# A nanobody against a Methanomicrobiales STAS domain

The starting design is a 119-residue nanobody that rests its CDR2 and CDR3 loops against a largely helical face of its target, a STAS domain protein from Methanomicrobiales. Nothing here was measured: all structures and outcomes are computed predictions.

Target: MSAEITIIEGTTVVTLPRRFDTDSAPAVEKDLKPVIGRHPDRLLFDFSGTDYISSAGMRVLVKTLHTMKDGGGTVVFSSLNSHVEYVFEIAGFLKIFTICKTREKALKHLKKDG

Starting nanobody: QVQLVESGGGLVQAGGSLRLSCAASGYTSSIEVMGWYRQAPGKERELVAGIFIKYNFEYYADSVKGRFTISRDNAKNTVYLQMNSLKPEDTAVYYCAARTDILSPPKYWGQGTQVTVSS

Computed backbone of the complex, before any changes:
């Protein structure tokens, strides 16, 4: 119930679990911490396998965004379903972050900026 | 149970600066996100900037990035919006807003403060 983290074309890609909630959030945060502590230039949150996000999941994202901002890194999101998209809308993320329909478009976007 | 009071609006020439303040009182420990919204005549209210209180994470609308800065004073439960390089299109009533749940829209709103930018 943790995230899969890999590097694709210089971008750190975090593939989130099916349910990003109270049960999975601590493990995801634990796995993310050393990775974002290295201050990657580019990070992608891939939601292609994610059906649900809770307040606990959202808090992990906000913490990560803060750390990435402090290090000067760029964060992009991909493959949101309608539920996650709604959560992003009410959190204000839809209007302030780059959200791509697919992982491939997100990777292309991050290479273009970097 | 939460009251928000804005101040600092006014008239300024294009290129100028203003600093808005929003003081929160009441049950302020319930606040998760504070933000600024604006509404120009004949337009819908739109997000300007916000800050997640516990994580000190700021976010901005594209139209104001690089010109506006949101900040807070933890000791005073006050959020500020520093507005630089103002343009006539920034003219609006600016509202402070508070969300008590990061998955819900704003629950509390201030009365609004007018900002007018003359060319």
């Amino acid at each position: 119930m943790s995230a899969e983290i890999t590097i694709i074309e210089g971008t750190t890609v975090v593939t989130l679990p099916r349910r990003f909630d109270t049960d999975s959030a601590p493990a995801v945060e634990k796995d993310l911490k050393p990775v974002i502590g290295r201050h990657p230039d580019r990070l992608l949150f891939d939601f292609s396998g994610t059906d649900y996000i809770s307040s606990a999941g959202m808090r992990v994202l906000v913490k990560t965004l803060h750390t990435m901002k402090d290090g000067g890194g760029t964060v992009v999101f991909s493959s949101l379903n309608s539920h996650v998209e709604y959560v992003f809308e009410i959190a204000g993320f839809l209007k302030i972050f780059t959200i791509c329909k697919t992982r491939e478009k997100a990777l292309k976007h991050l290479k273009k900026d970097g | 149970q939460v009251q928000l009071v804005e101040s600092g609006g006014g008239l300024v020439q294009a290129g100028g600066s203003l600093r808005l303040s929003c003081a929160a009182s009441g049950y302020t420990s319930s606040i998760e996100v504070m933000g600024w919204y604006r509404q120009a005549p004949g337009k819908e209210r739109e997000l300007v900037a916000g800050i997640f209180i516990k994580y000190n994470f700021e976010y901005y609308a594209d139209s104001v990035k690089g010109r506006f800065t949101i900040s807070r004073d933890n000791a005073k439960n006050t959020v500020y919006l520093q507005m630089n390089s103002l343009k006539p299109e920034d003219t609006a009533v600016y509202y402070c807003a508070a969300r008590t749940d990061i998955l819900s829209p704003p629950k509390y709103w201030g009365q609004g403060t007018q900002v007018t930018v003359s060319s």

Numbering runs sequentially along each chain, not by an antibody scheme. In the binder's CDR2, F52, Y55, F57 and Y59 cover a surface around target V62, F93 and I96. In CDR3, I102 meets target M58, L103 meets target S55 and V87, and R99 hydrogen bonds to the backbone of target I90 and A91. E32, in CDR1, forms a salt bridge with target R59. Each round makes substitutions in the best design so far.

## The CDR2 and CDR3 contacts

Next to the starting design, the Y55->M variant is predicted to bind about equally well. Methionine lies against target R59, V62 and K63, just as tyrosine does, and binder P105 picks up target I90. The aromatic ring seems dispensable, but the substitution is not kept.

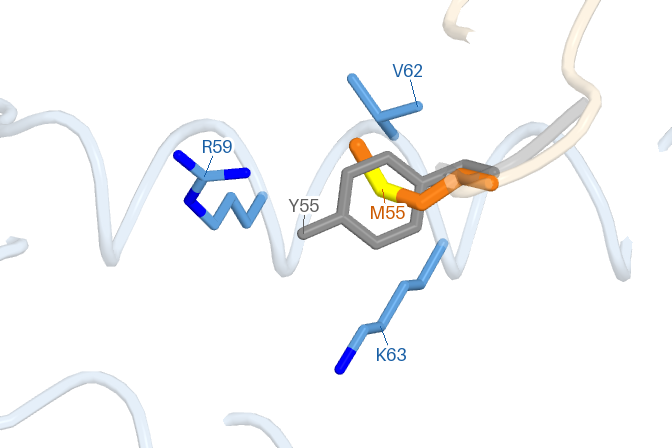
Y55->M beside target R59, V62 and K63, with the old side chain gray, the new one orange and target residues blue. Each close-up shows one of several predicted models, with close polar atoms joined by dashes; only those that persist from model to model count as bonds in the text.

Consider L103->W, which is predicted to hurt binding badly. Leucine sits against target S55 and V87, whereas with tryptophan the binder cannot be placed reliably. The double ring may be too bulky for this spot.

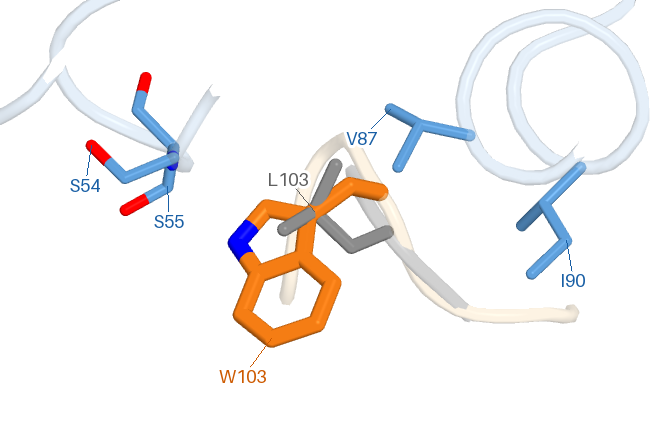
L103->W with target S54, S55, V87 and I90.

With Y59->W/L103->F, the binder is expected to hold the target far more loosely. The original residues touch target I96 and target S55 and V87, respectively, but the variant has no trustworthy docked structure. Both side chains grow, so crowding is plausible, though neither can be blamed individually.

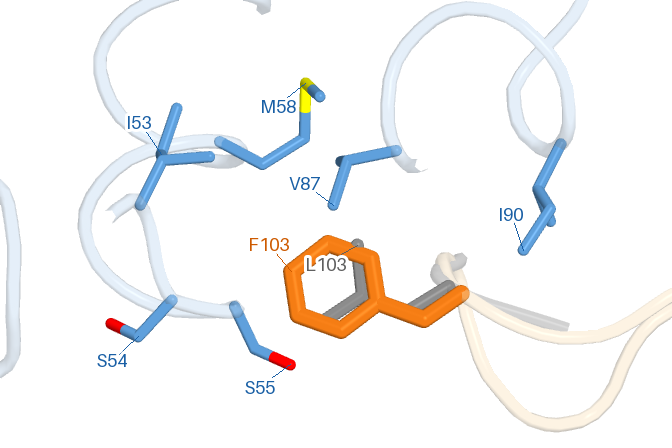
L103->F with target I53, S54, S55, M58, V87 and I90.

On this prediction, I102->F makes binding weaker. Phenylalanine keeps isoleucine's contact with target M58 and adds target R59, while binder R99 settles against target I90. However, binder L103 loses target S55, suggesting that the ring gains its contact by displacing a neighbor.

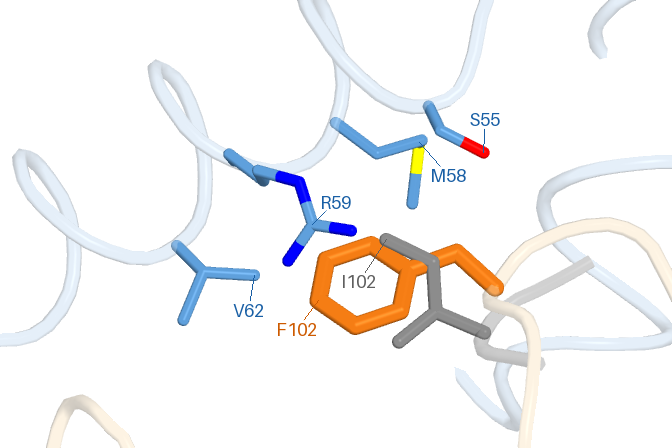
I102->F with target S55, M58, R59 and V62.

## CDR2, from target H66 to I96

For N56->S, the computed verdict is neutral. Asparagine only grazes target H66, while the serine variant makes a backbone hydrogen bond to it. That bond brings no evident benefit, and asparagine stays.

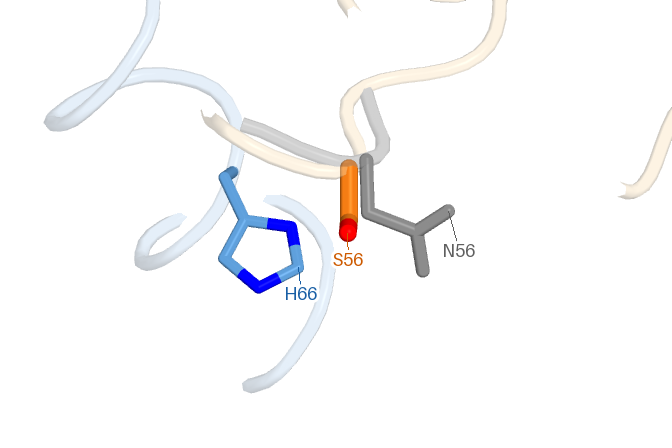
N56->S beside target H66.

Compared with the starting design, still the best so far, F52->M is predicted to bind far worse. Phenylalanine lies against target V62 and F93, and with methionine no dependable binding arrangement emerges. Both residues are hydrophobic, so this patch probably needs the flat, rigid shape of the ring.

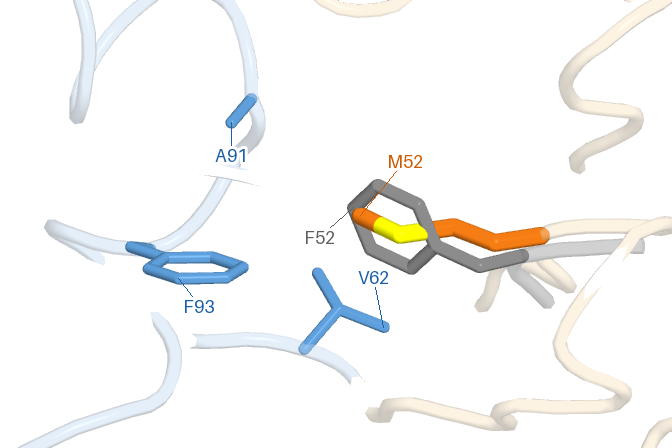
F52->M with target V62, A91 and F93.

Now take N56->A, which leaves predicted binding about the same and is not adopted. Alanine, like asparagine, only brushes target H66, so the amide appears to contribute little.

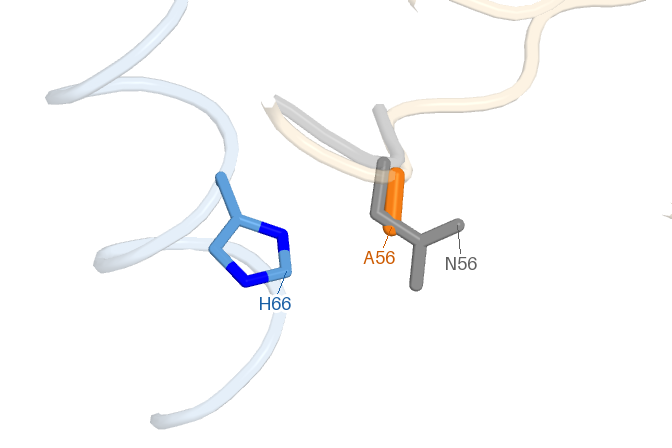
N56->A beside target H66.

With Y59->R, the modelled grip on the target is much looser. Binder Y59 rests on target I96, but the arginine variant cannot be docked with confidence. A flexible, charged side chain is probably a poor replacement for a ring on this nonpolar surface.

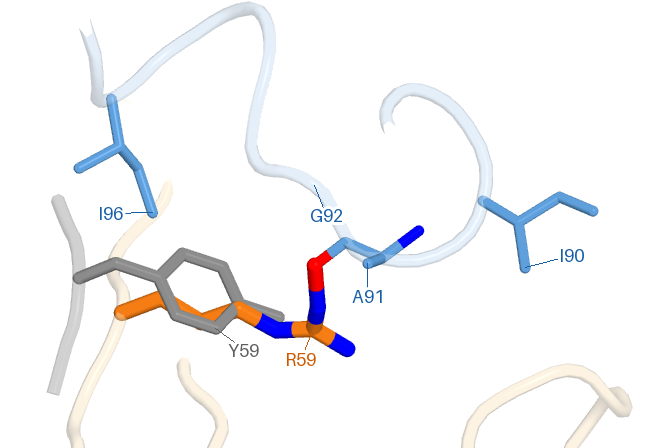
Y59->R with target I90, A91, G92 and I96.

## Around target F93 and the V62 helix

The prediction for V33->I is stronger binding. Valine has no consistent target contact, and isoleucine only just reaches target F93. Elsewhere, binder L47 in the framework now meets target I96, and binder Y59 meets target F93. The extra methylene may help indirectly by seating these neighbors. This becomes the best design so far.

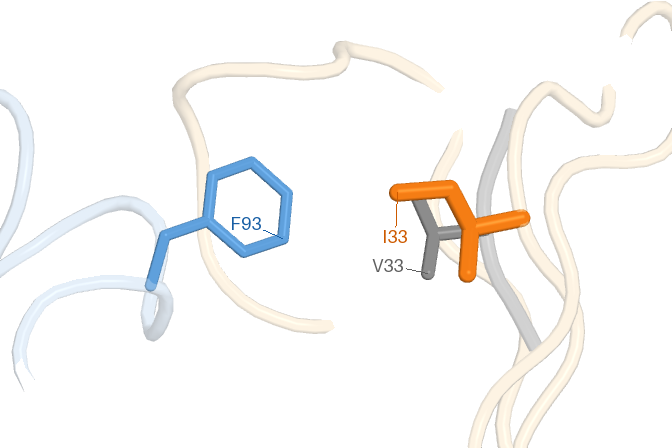
V33->I beside target F93.

N56->V comes out as strongly destabilizing for predicted binding. In the current design, N56 makes a backbone hydrogen bond to target H66; with valine, the complex is too uncertain to interpret. Since serine and alanine are tolerated in the starting design, valine's branching next to the backbone may disfavor the shape of this loop.

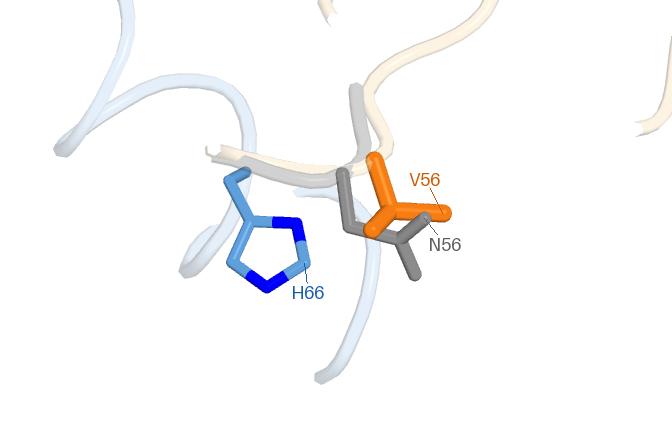
N56->V beside target H66.

Against the best design so far, F57->V is predicted to bind worse. Phenylalanine spans target V62, L65 and H66, while valine gives up L65 and touches target I96. Binder F52 also gains target I96, and binder R99 bonds to the backbone of target I90, but the contacts of binder L47 with target I96 and binder Y59 with target F93 vanish. The smaller side chain seems to let the interface shift.

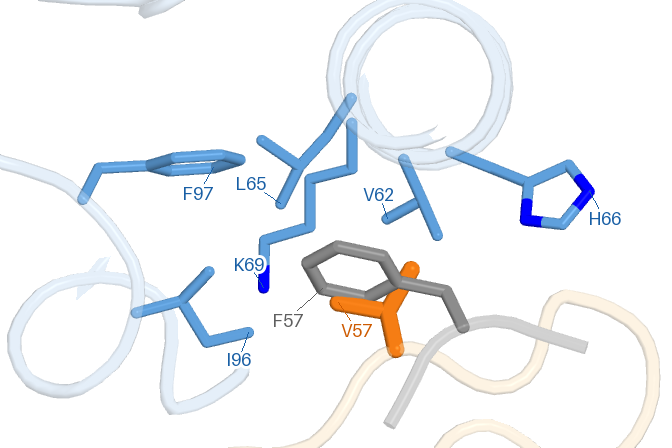
F57->V with target V62, L65, H66, K69, I96 and F97.

Turn to F52->W, which is expected to hurt binding. Tryptophan keeps target V62 but loses target F93, and binder L47 and Y59 again lose target I96 and F93, respectively. Binder F57 gains target F97, and binder R99 moves its hydrogen bond from target A91 to I90. Taken with the methionine result, this suggests a site closely matched to phenylalanine.

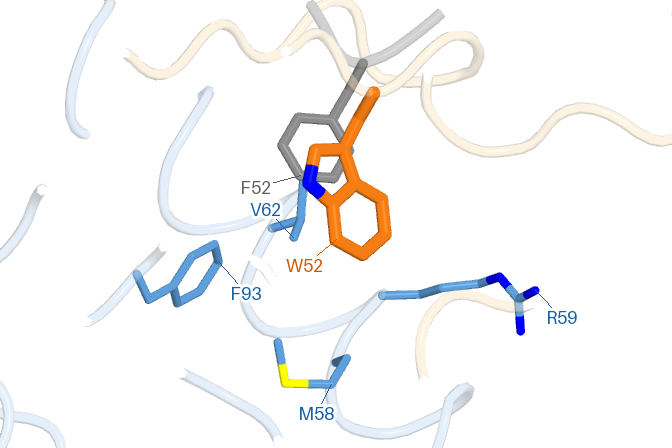
F52->W with target M58, R59, V62 and F93.

With F57->I, the binder is predicted to hold on more loosely. Isoleucine touches the same target V62, L65 and H66, and binder Y55 gains side-chain contact with target H66. Yet binder L47 loses target I96, and binder I102 loses target R59. As with valine, a branched aliphatic side chain seems to support the wider interface less well than a ring.

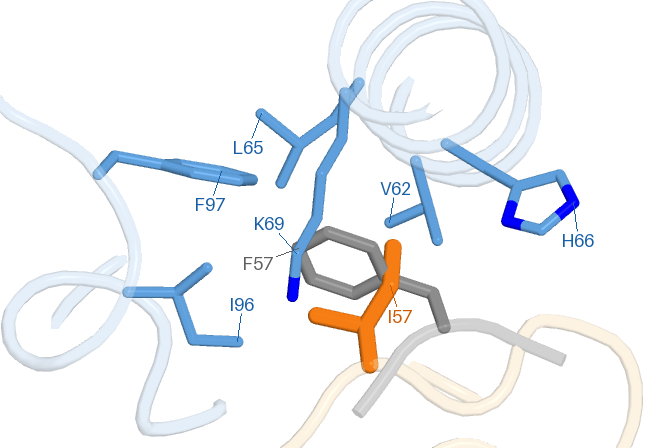
F57->I with target V62, L65, H66, K69, I96 and F97.

On this prediction, R99->V weakens binding. Arginine hydrogen bonds to the backbone of target A91, whereas valine is short, has no side-chain donor and makes no lasting contact. Binder F57 gains target F97, but binder Y59 loses target F93 and binder L103 loses target M58. Arginine plausibly anchors CDR3.

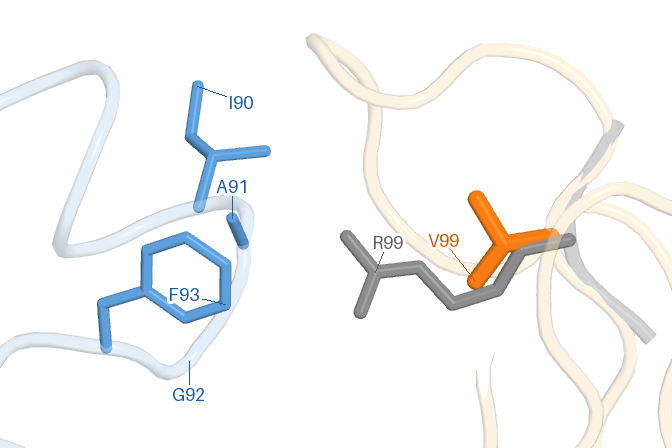
R99->V with target I90, A91, G92 and F93.

The computed verdict on Y55->I is stabilizing. Tyrosine lies along target R59, V62 and K63, with a backbone hydrogen bond to target H66. Isoleucine gives up R59 and that bond, and nestles against target V62, K63 and H66. A compact, branched side chain may fit this helix surface more snugly than tyrosine or the flexible methionine tried earlier. The best design so far now carries V33->I/Y55->I.

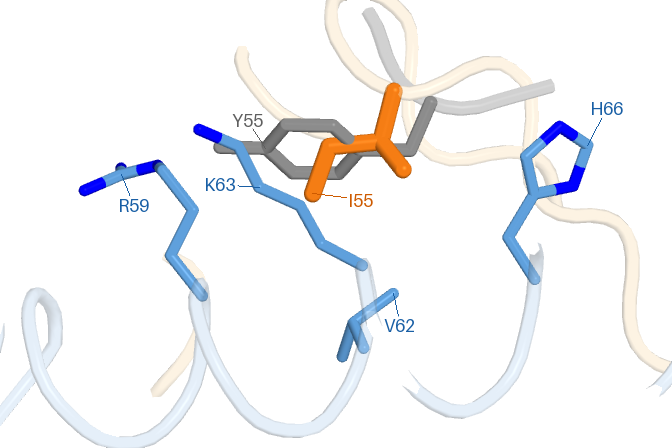
Y55->I with target R59, V62, K63 and H66.

## Target M58, H66 and F93

Next to the best design so far, I102->V is predicted to bind about equally well and is not kept. Isoleucine touches target S55, M58 and R59, and valine retains S55 and M58. Reaching target R59 apparently matters little here.

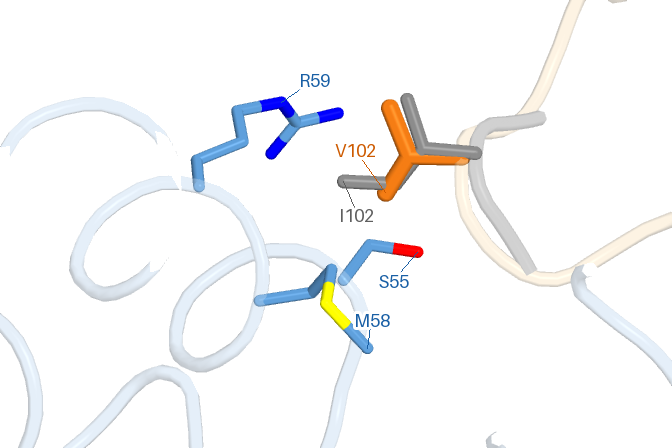
I102->V with target S55, M58 and R59.

Consider N56->W/F57->Y, a pair that leaves predicted binding essentially unchanged. Tryptophan skims target H66 as asparagine does, and tyrosine preserves the ring's contacts with target V62, L65 and H66. Bulk alone therefore seems an unlikely explanation for valine's effect at binder position 56, although these two substitutions could offset each other. The pair is not carried forward.

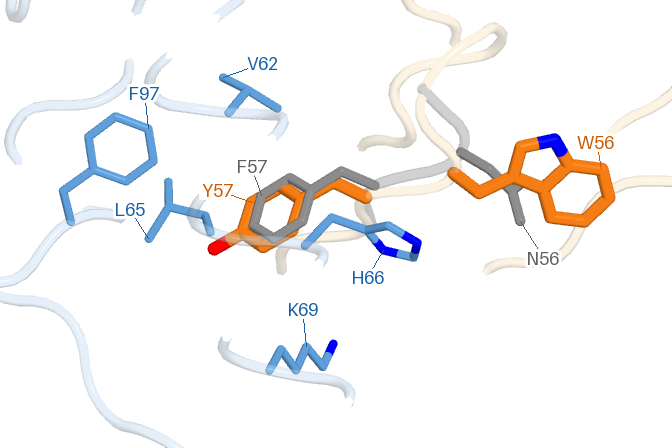
N56->W/F57->Y with target V62, L65, H66, K69 and F97.

With I33->Y, binding is expected to be far looser. Isoleucine sits at the edge of target F93, and tyrosine leaves the binder without a credible placement. The space that accepts a step up from valine probably cannot hold a large ring.

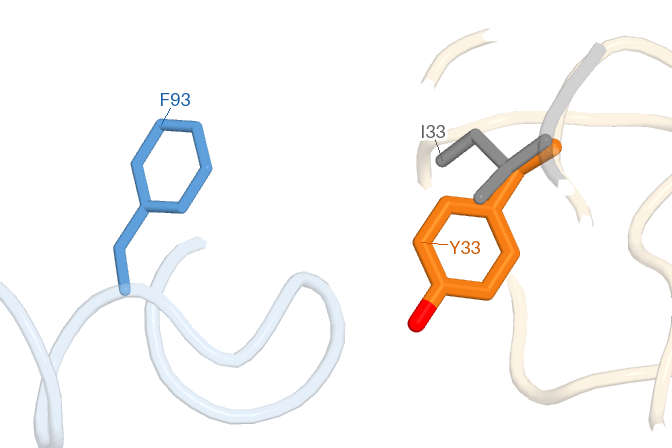
I33->Y beside target F93.

The prediction for F57->Y/I102->V is stronger binding, and both substitutions are kept. Tyrosine contacts target V62, L65 and H66, and valine contacts target S55, M58 and R59, just as their predecessors do, so the contacts do not explain the gain. I102->V alone is neutral and F57->Y is never tried alone, so the credit belongs to the pair.

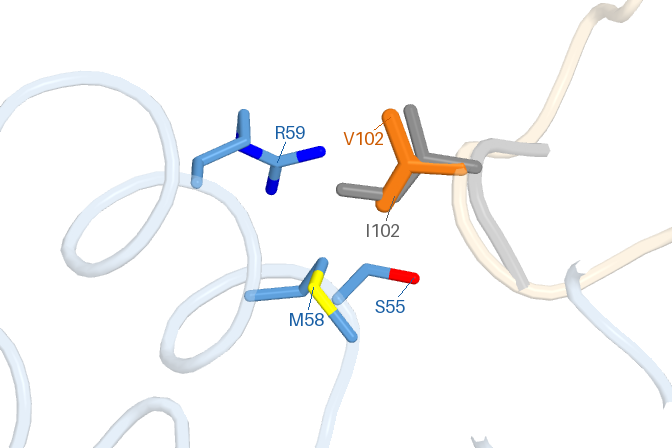
I102->V, one substitution of the pair, with target S55, M58 and R59.

## The interface as a whole

The best design overall carries V33->I/Y55->I/F57->Y/I102->V. It is predicted to bind far better than the starting design, with a confidently modelled interface.

Final nanobody: QVQLVESGGGLVQAGGSLRLSCAASGYTSSIEIMGWYRQAPGKERELVAGIFIKINYEYYADSVKGRFTISRDNAKNTVYLQMNSLKPEDTAVYYCAARTDVLSPPKYWGQGTQVTVSS

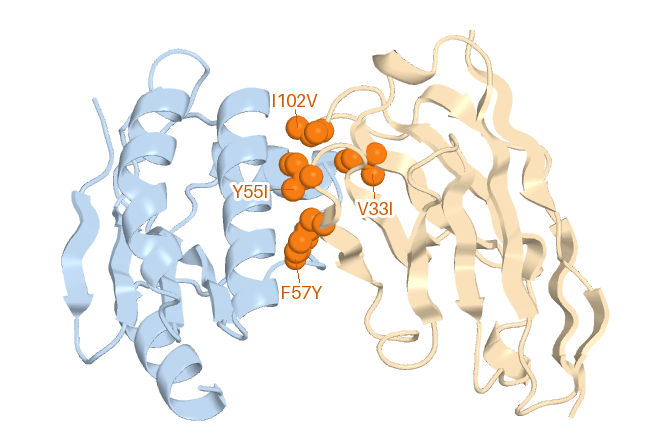
The final complex, with the target pale blue, the binder pale orange and side chains that differ from the start as orange spheres.

The predictions favor a binder that covers this target's hydrophobic face with closely fitted side chains. In CDR2, that means phenylalanine at 52 against target V62 and F93, isoleucine at 55 against target V62, K63 and H66, and an aromatic ring at 57 across target V62, L65 and H66. Binder Y59 covers target F93 and I96, with binder L47 also on I96 and isoleucine at binder position 33 apparently in support.

In CDR3, they favor arginine at 99 to bond with the backbone of target A91, a small branched residue at 102 over target S55, M58 and R59, and leucine at 103 against target S54, S55, M58 and V87. Binder D101 adds a hydrogen bond to target S55, though its importance is untested.

The predictions disfavor large rings at binder positions 33, 102 and 103, methionine or tryptophan at 52, branched aliphatics at 57, arginine at 59, and valine at 99 or at the otherwise tolerant 56. Throughout, a new contact is worth judging by what it costs the neighboring residues.